The target is an ATPase from the TACK group of archaea, and the sequence used here may be just one domain of it.

Target sequence: MVVRDEEHILVEVKSSVSRGDVYEFWRIGRLYERVEGVKPRLAIVSPYVDGEAKKAADRLGIEAYTDIV

The binder is a nanobody of 124 residues, numbered sequentially along the chain rather than by an antibody scheme.

Starting nanobody: QVQLVESGGGLVQAGGSLKVSCAASGRTFILIAMAWFRQAPGKEREFVSGIMVDGDTEYADSVKGRFTISRDNTKNTVSLQMDSLKPEDTAVYYCAADLDYTSDKIDESDMDYWGQGTQVTVSS

Backbone model:
Amino acid sequence: MVVRDEEHILVEVKSSVSRGDVYEFWRIGRLYERVEGVKPRLAIVSPYVDGEAKKAADRLGIEAYTDIV
Amino acid sequence: QVQLVESGGGLVQAGGSLKVSCAASGRTFILIAMAWFRQAPGKEREFVSGIMVDGDTEYADSVKGRFTISRDNTKNTVSLQMDSLKPEDTAVYYCAADLDYTSDKIDESDMDYWGQGTQVTVSS
């Protein structure tokens, strides 16, 4: 978890990301919002995000950064 | 502690329409997958339709084009609009939900919660 100024950002770092991983991360963001009272930005950092995971992330408003090596 | 309650079942003439709904209670989290299954007398329970938290949908071939699934994530509800109903659609319709989801499709064995079912009868 990373907090920067007044912006709450949750970051998930994984070697690979499936659609299920995206859904689980999204649910963690919902829990965070309930506990902290602030809707966080959600970001995934992984060199590999499969096609179904990318679609799910886009639909759920989760940022995906895959060009890190 | 999730309870699923179906409603909207009943008797309808062939060619008619019916909407069944399912409400989830007792949880503060949105369910990742919600789905409808059905079981006709003497048959195995079969997948009808499902919808993911991101809005992605899936339909059995036998209902595609006739049934429309939708969900309201704010209320944790799922609905199934059934049009052009046939006698073969007669069954008990079960609402099901999966808290976690890791596969490429909705599968009966992955469902964590099940409703009691609502009867849909299509007469000729």

The site is a helical surface of the target. It carries arginines (R19, R27, R30, R34, R59), glutamates (E24, E52), aromatic rings (Y23, W26) and small or aliphatic residues (G20, L31, A56, L60).

All structures and outcomes below are computed predictions that have not been tested experimentally. Each variant mutates the running best and is compared with it. The starting nanobody, which the prediction cannot place reliably on the target, is the first running best.

## Variant 1: D54N+D104E

D54N in CDR2 and D104E in CDR3 together reduce predicted binding. The first removes a negative charge, and the second lengthens an acidic side chain. Neither design docks convincingly, so there are no contacts to explain the drop.

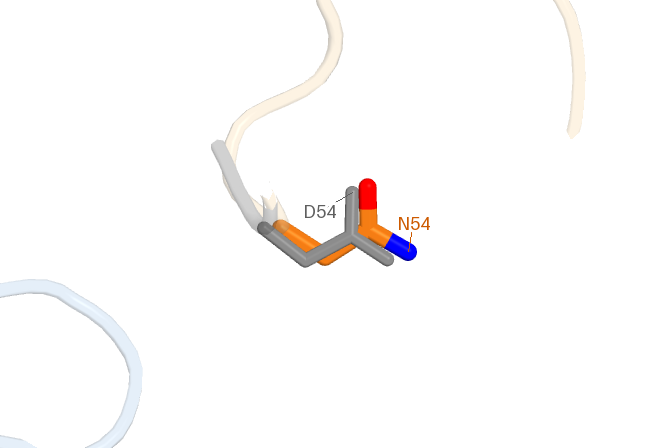
D54N, with the old binder laid onto the new pose and no target residue near enough to draw; close-ups show old side chains in gray, new ones in orange and target residues in blue. The close-ups each come from a single predicted structure, whose polar contacts are dashed; the text counts only contacts that most of the models share.

## Variant 2: M52V+Y101Q

Predicted binding is reduced by M52V in CDR2 plus Y101Q in CDR3. A flexible methionine becomes short and branched, and an aromatic ring gives way to an amide. The pose remains uncertain, and the two effects cannot be separated.

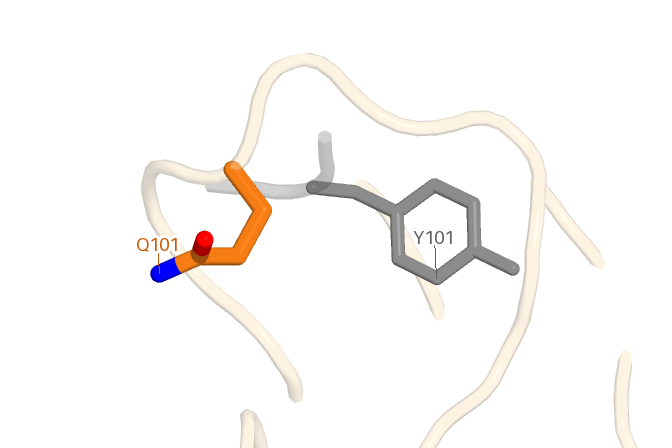
Y101Q, with the old binder laid onto the new pose and no target residue in range.

## Variant 3: D54W+Y101Q

Pairing D54W with Y101Q also reduces predicted binding. Position 54 exchanges a small acid for a bulky ring, but without a trustworthy pose the cause stays unknown.

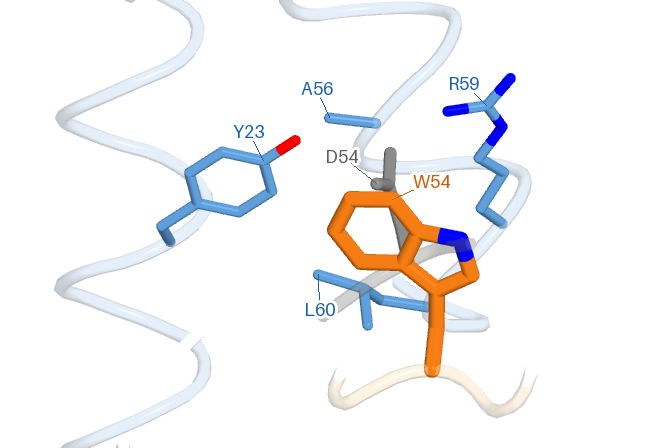
D54W beside target Y23, A56, R59 and L60.

## Variant 4: D54V

D54V alone reduces predicted binding. There is still no dependable interface to inspect, but this single mutation suggests that position 54 prefers its acid to a small hydrophobic group. The starting nanobody remains the running best.

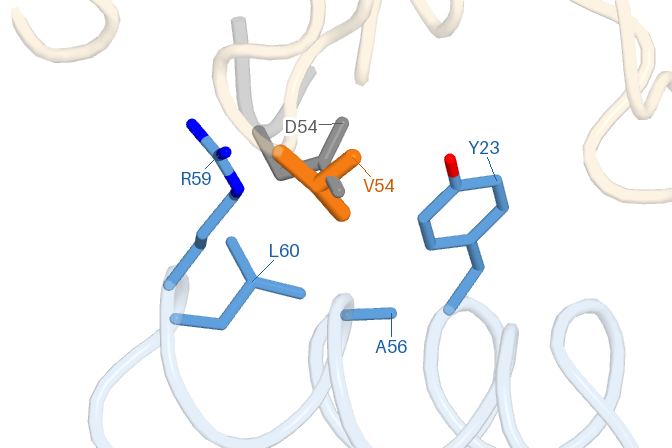
D54V beside target Y23, A56, R59 and L60.

## Variant 5: Y101F

With Y101F, predicted binding is improved. The nanobody now takes a defined pose, with F101 resting against target R19 and Y23. Phenylalanine keeps the ring and drops the hydroxyl, which may suit a spot formed by another ring and an arginine's hydrocarbon stem. Y101F is carried forward.

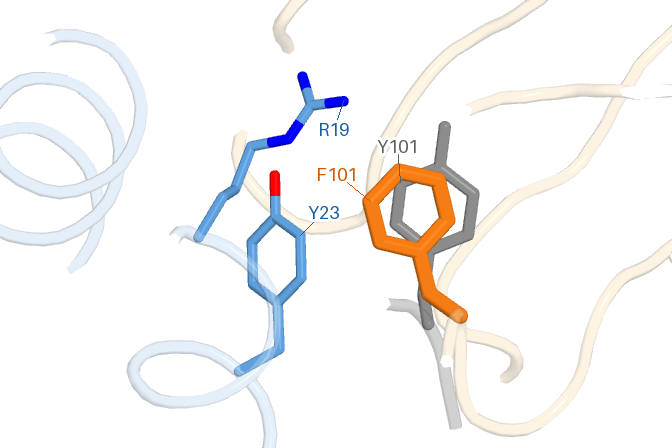
Y101F with target R19 and Y23.

## Variant 6: F29S+I30E

The CDR1 mutations F29S+I30E improve predicted binding. F29 had no stable contact, whereas S29 makes a backbone hydrogen bond to target R30. I30 lay against target W26 and had a backbone hydrogen bond to target R27. E30 instead lies along target R27 and L31 and forms a salt bridge with R34. An acid plausibly suits these arginines, though neither mutation is tested alone.

Other contacts shift too. Binder V53 reaches target L60, while binder D56 leaves target R59 and F101 leaves target R19. Binder D100 loses its salt bridge to target R27. Two like-charge pairs appear: binder D100 near target E24, and binder R27 near target R34. This variant becomes the running best.

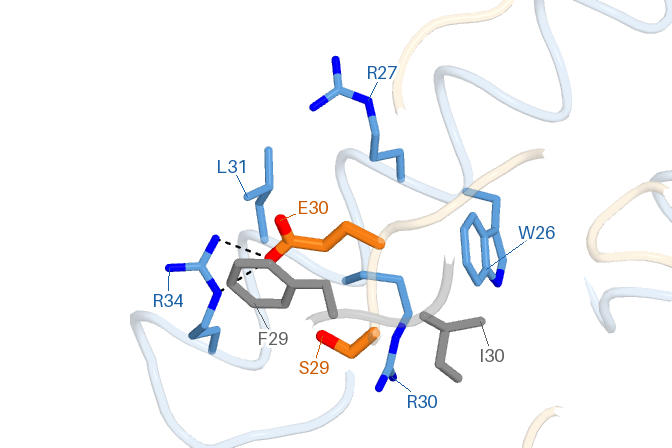
I30E and F29S with target W26, R27, R30, L31 and R34, the old binder laid onto the new pose.

## Variant 7: D100E

D100E in CDR3 leaves predicted binding essentially unchanged. D100 sat close to the like charge of target E24, and E100 only grazes that residue. The negative charge remains, which may be why little changes. D100 stays.

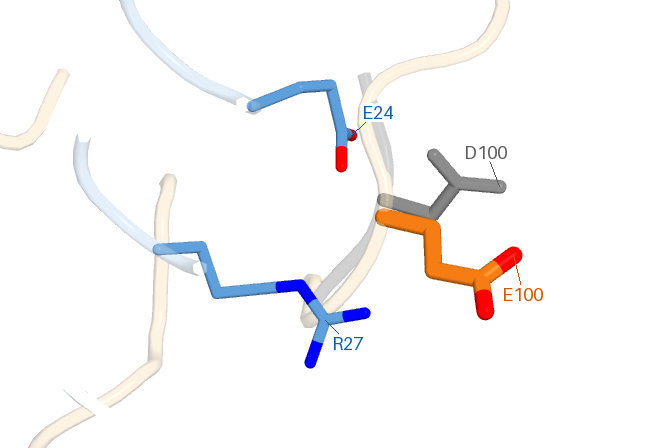
D100E with target E24 and R27.

## Variant 8: D54N

Predicted binding is greatly reduced by D54N alone. Binder D54 hydrogen-bonds to target Y23, nestles among Y23, A56, R59 and L60, and forms a salt bridge with R59. With asparagine, the nanobody loses its defined pose altogether. The two side chains are nearly the same size, so the carboxylate is probably what matters, consistent with the earlier losses in variants that replace D54.

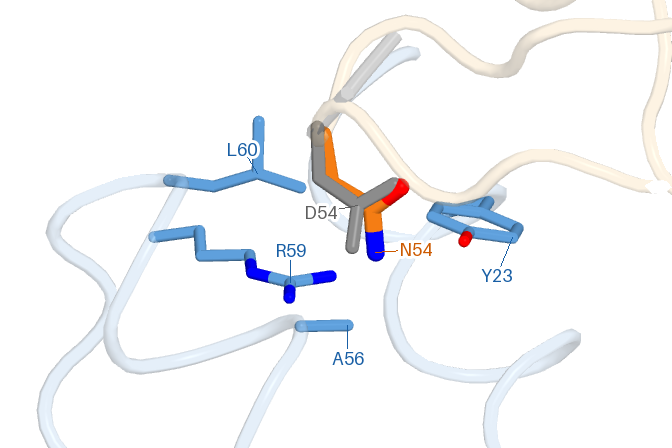
D54N with target Y23, A56, R59 and L60, the variant laid onto the earlier design's pose.

## Variant 9: M52L+D100S

M52L+D100S gives improved predicted binding. Binder L52 touches target Y23 as methionine did. S100 only brushes target E24 and no longer presents a negative charge to it. Binder L99 now meets target R27, and F101 regains target R19. Relief of repulsion is a plausible cause, but leucine may contribute too. Both mutations join the running best.

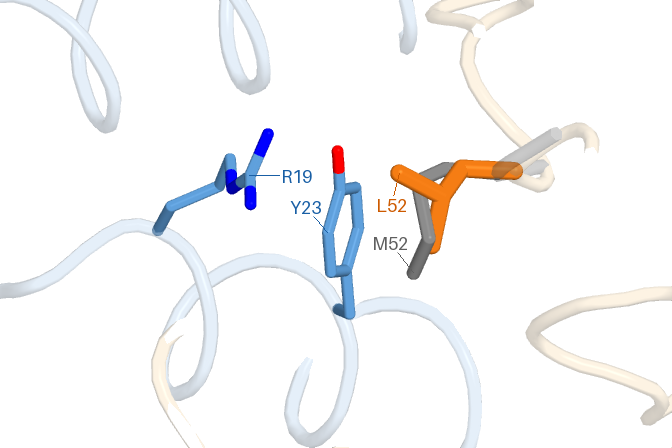
M52L with target R19 and Y23.

## Variant 10: K105D

K105D in CDR3 reduces predicted binding. An acid near target R19 might seem attractive, but both lysine and aspartate merely skim that residue, and no salt bridge forms. Binder F101 loses its contact with target R19, perhaps because the loop shifts.

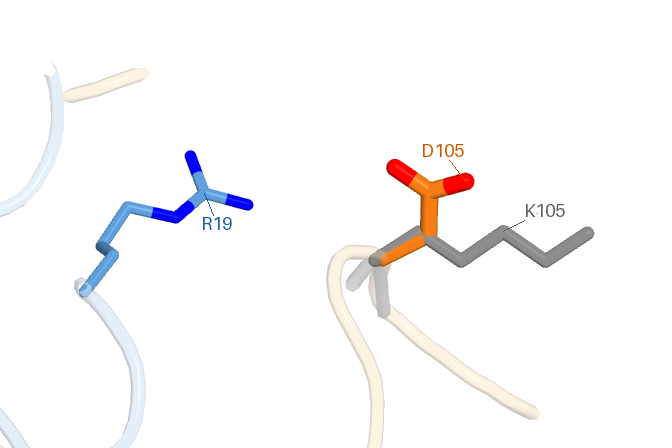
K105D with target R19.

## Variant 11: M111V

For M111V in CDR3, predicted binding is reduced. Neither side chain makes lasting contact with the target, yet the interface rearranges. Binder E30 gains a backbone hydrogen bond to target R27 and contact with target R30, and binder D98 forms a salt bridge with target R27.

Meanwhile, binder L99 leaves target R27, F101 leaves target G20, and D104 loses its backbone hydrogen bond to target R19. M111 may support the shape of CDR3, and it is retained.

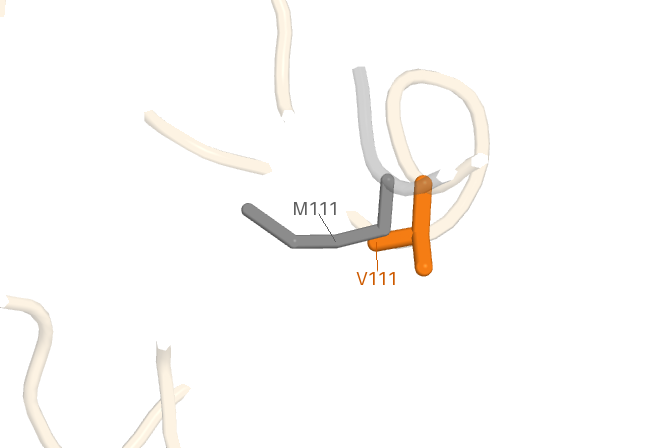
M111V, with no target residue near enough to draw.

## Variant 12: S29K+L52I

Predicted binding is about the same with S29K+L52I. Binder K29 keeps the backbone hydrogen bond to target R30 but brings a positive charge close to it, while I52 still touches target Y23. Binder E30 gains contact with target R30, and D54 loses target A56. Both positions may be tolerant, or the effects may cancel. Neither mutation is kept.

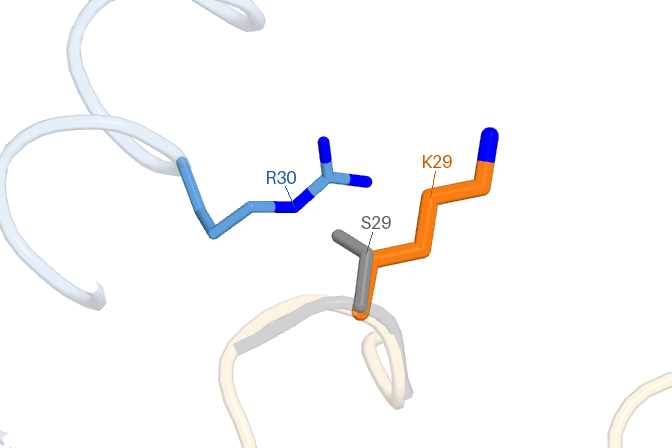
S29K with target R30.

## Variant 13: D98A

D98A in CDR3 improves predicted binding. Neither aspartate nor alanine contacts the target consistently, so the contacts do not explain the gain. An effect on the loop's own conformation is possible. D98A enters the running best.

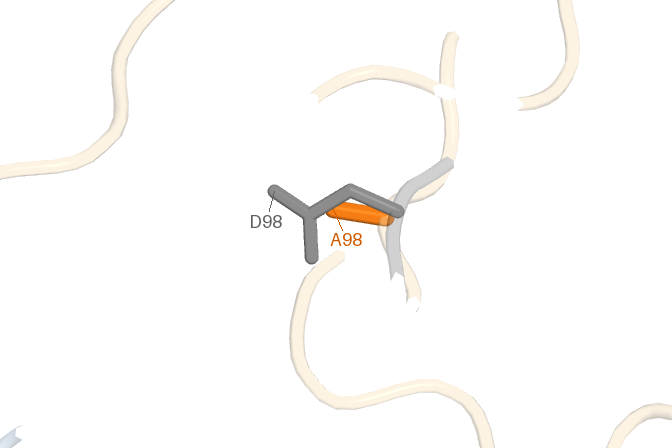
D98A, with no target residue in range.

## Variant 14: E58Q

With E58Q in CDR2, predicted binding is reduced. Binder E58 forms a salt bridge with target R19, which the neutral glutamine hardly reaches. Binder I32 also loses target E24, and F101 loses both its contact with target G20 and its backbone hydrogen bond to E24. The salt bridge may help hold the other loops in place.

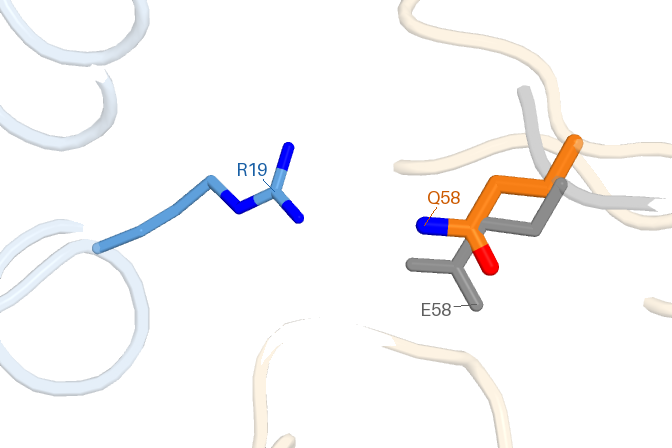
E58Q with target R19.

## Variant 15: K105E

K105E makes no appreciable difference to predicted binding. Glutamate, like lysine, is only marginally in contact with target R19. Since this acid is tolerated, the loss with K105D probably reflects aspartate's shorter shape or backbone preferences more than its charge. K105 stays.

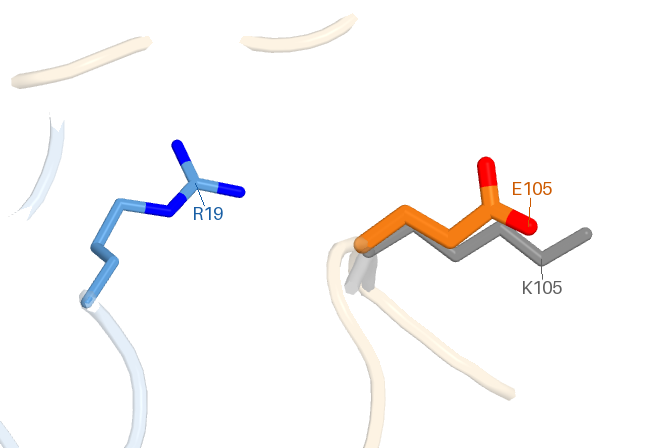
K105E with target R19.

## Variant 16: E30D+E58W

E30D+E58W sharply reduces predicted binding. Binder D30 keeps the salt bridge to target R34 but no longer lies along target R27 and L31. W58 gives up the salt bridge to target R19 and scarcely touches it.

Binder S29 also loses its backbone bond to target R30, I32 leaves target E24, and L99 leaves target R27. Variant 14 suggests that removing E58 explains some of the drop, but the share due to E30D is unknown.

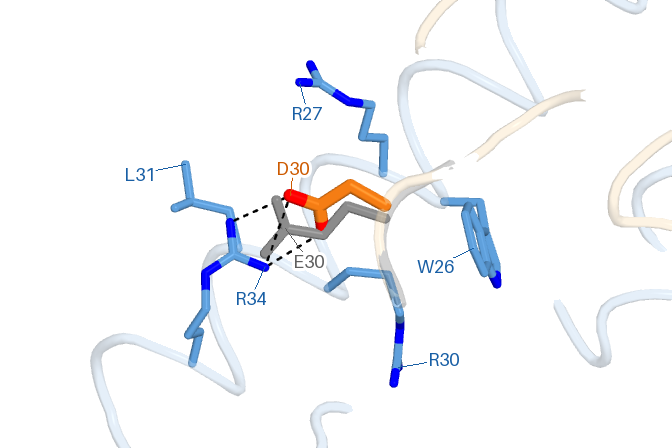
E30D with target W26, R27, R30, L31 and R34.

## Variant 17: S100R+F101M

Under S100R+F101M, predicted binding is greatly reduced. Binder R100, like serine, only grazes target E24 and forms no salt bridge. F101 covered target R19, G20 and Y23 and made a backbone hydrogen bond to E24, whereas M101 retains only Y23. Binder I32 loses target E24 as well. Loss of the flat ring is a likely contributor, though adding an arginine near target R27 may also hurt.

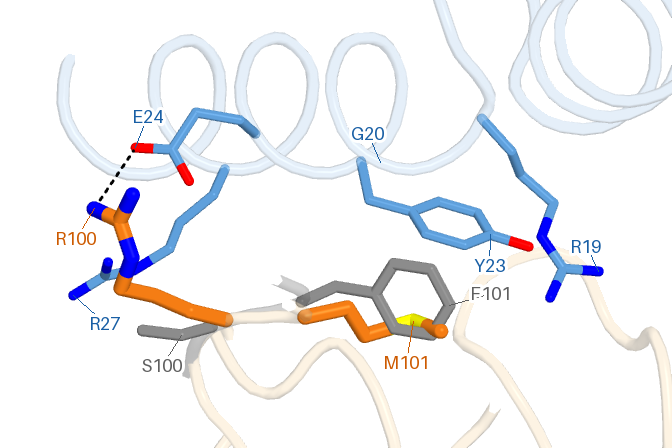
F101M and S100R with target R19, G20, Y23, E24 and R27.

## The overall best

The best design is variant 13, which carries F29S+I30E+M52L+D98A+D100S+Y101F. Its predicted binding is greatly improved over the start, and its interface is modelled with confidence.

Final nanobody: QVQLVESGGGLVQAGGSLKVSCAASGRTSELIAMAWFRQAPGKEREFVSGILVDGDTEYADSVKGRFTISRDNTKNTVSLQMDSLKPEDTAVYYCAAALSFTSDKIDESDMDYWGQGTQVTVSS

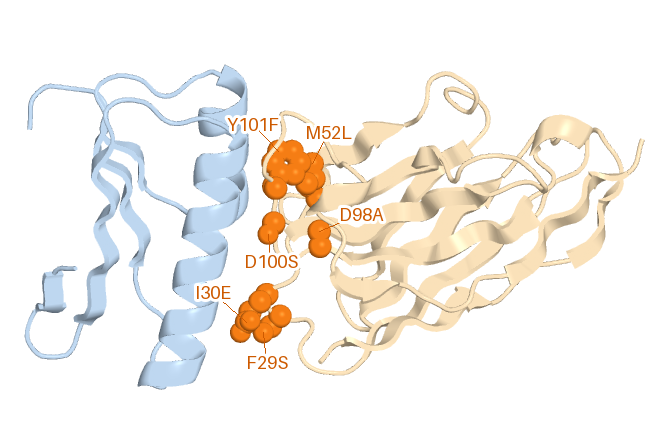
The final complex, with the target in pale blue, the binder in pale orange and side chains that differ from the start as orange spheres.

## What this target wants

The predictions favor a hydrophobic center bordered by acids that pair with the target's arginines. Binder I32, L52, V53 and F101 gather around target Y23, with I32 and V53 also reaching W26, and L99 lies against target R27. Phenylalanine is the favored residue at 101, while leucine or isoleucine appears acceptable at 52.

Among the binder's acids, the strongest evidence is for D54, paired with target R59, followed by E58, paired with target R19. Binder D56 also pairs with R19, though it is never varied. E30 reaches target R34 and is long enough to lie along target R27 and L31. Binder S29 and D104 contribute backbone hydrogen bonds.

The predictions argue against neutralizing D54 or E58, shortening M111 to valine, or putting aspartate at 105. They favor alanine at 98 and, less certainly, a small neutral residue at 100, next to target E24. Acids appear most useful where they can actually form a salt bridge, since merely placing one near an arginine brings no predicted gain.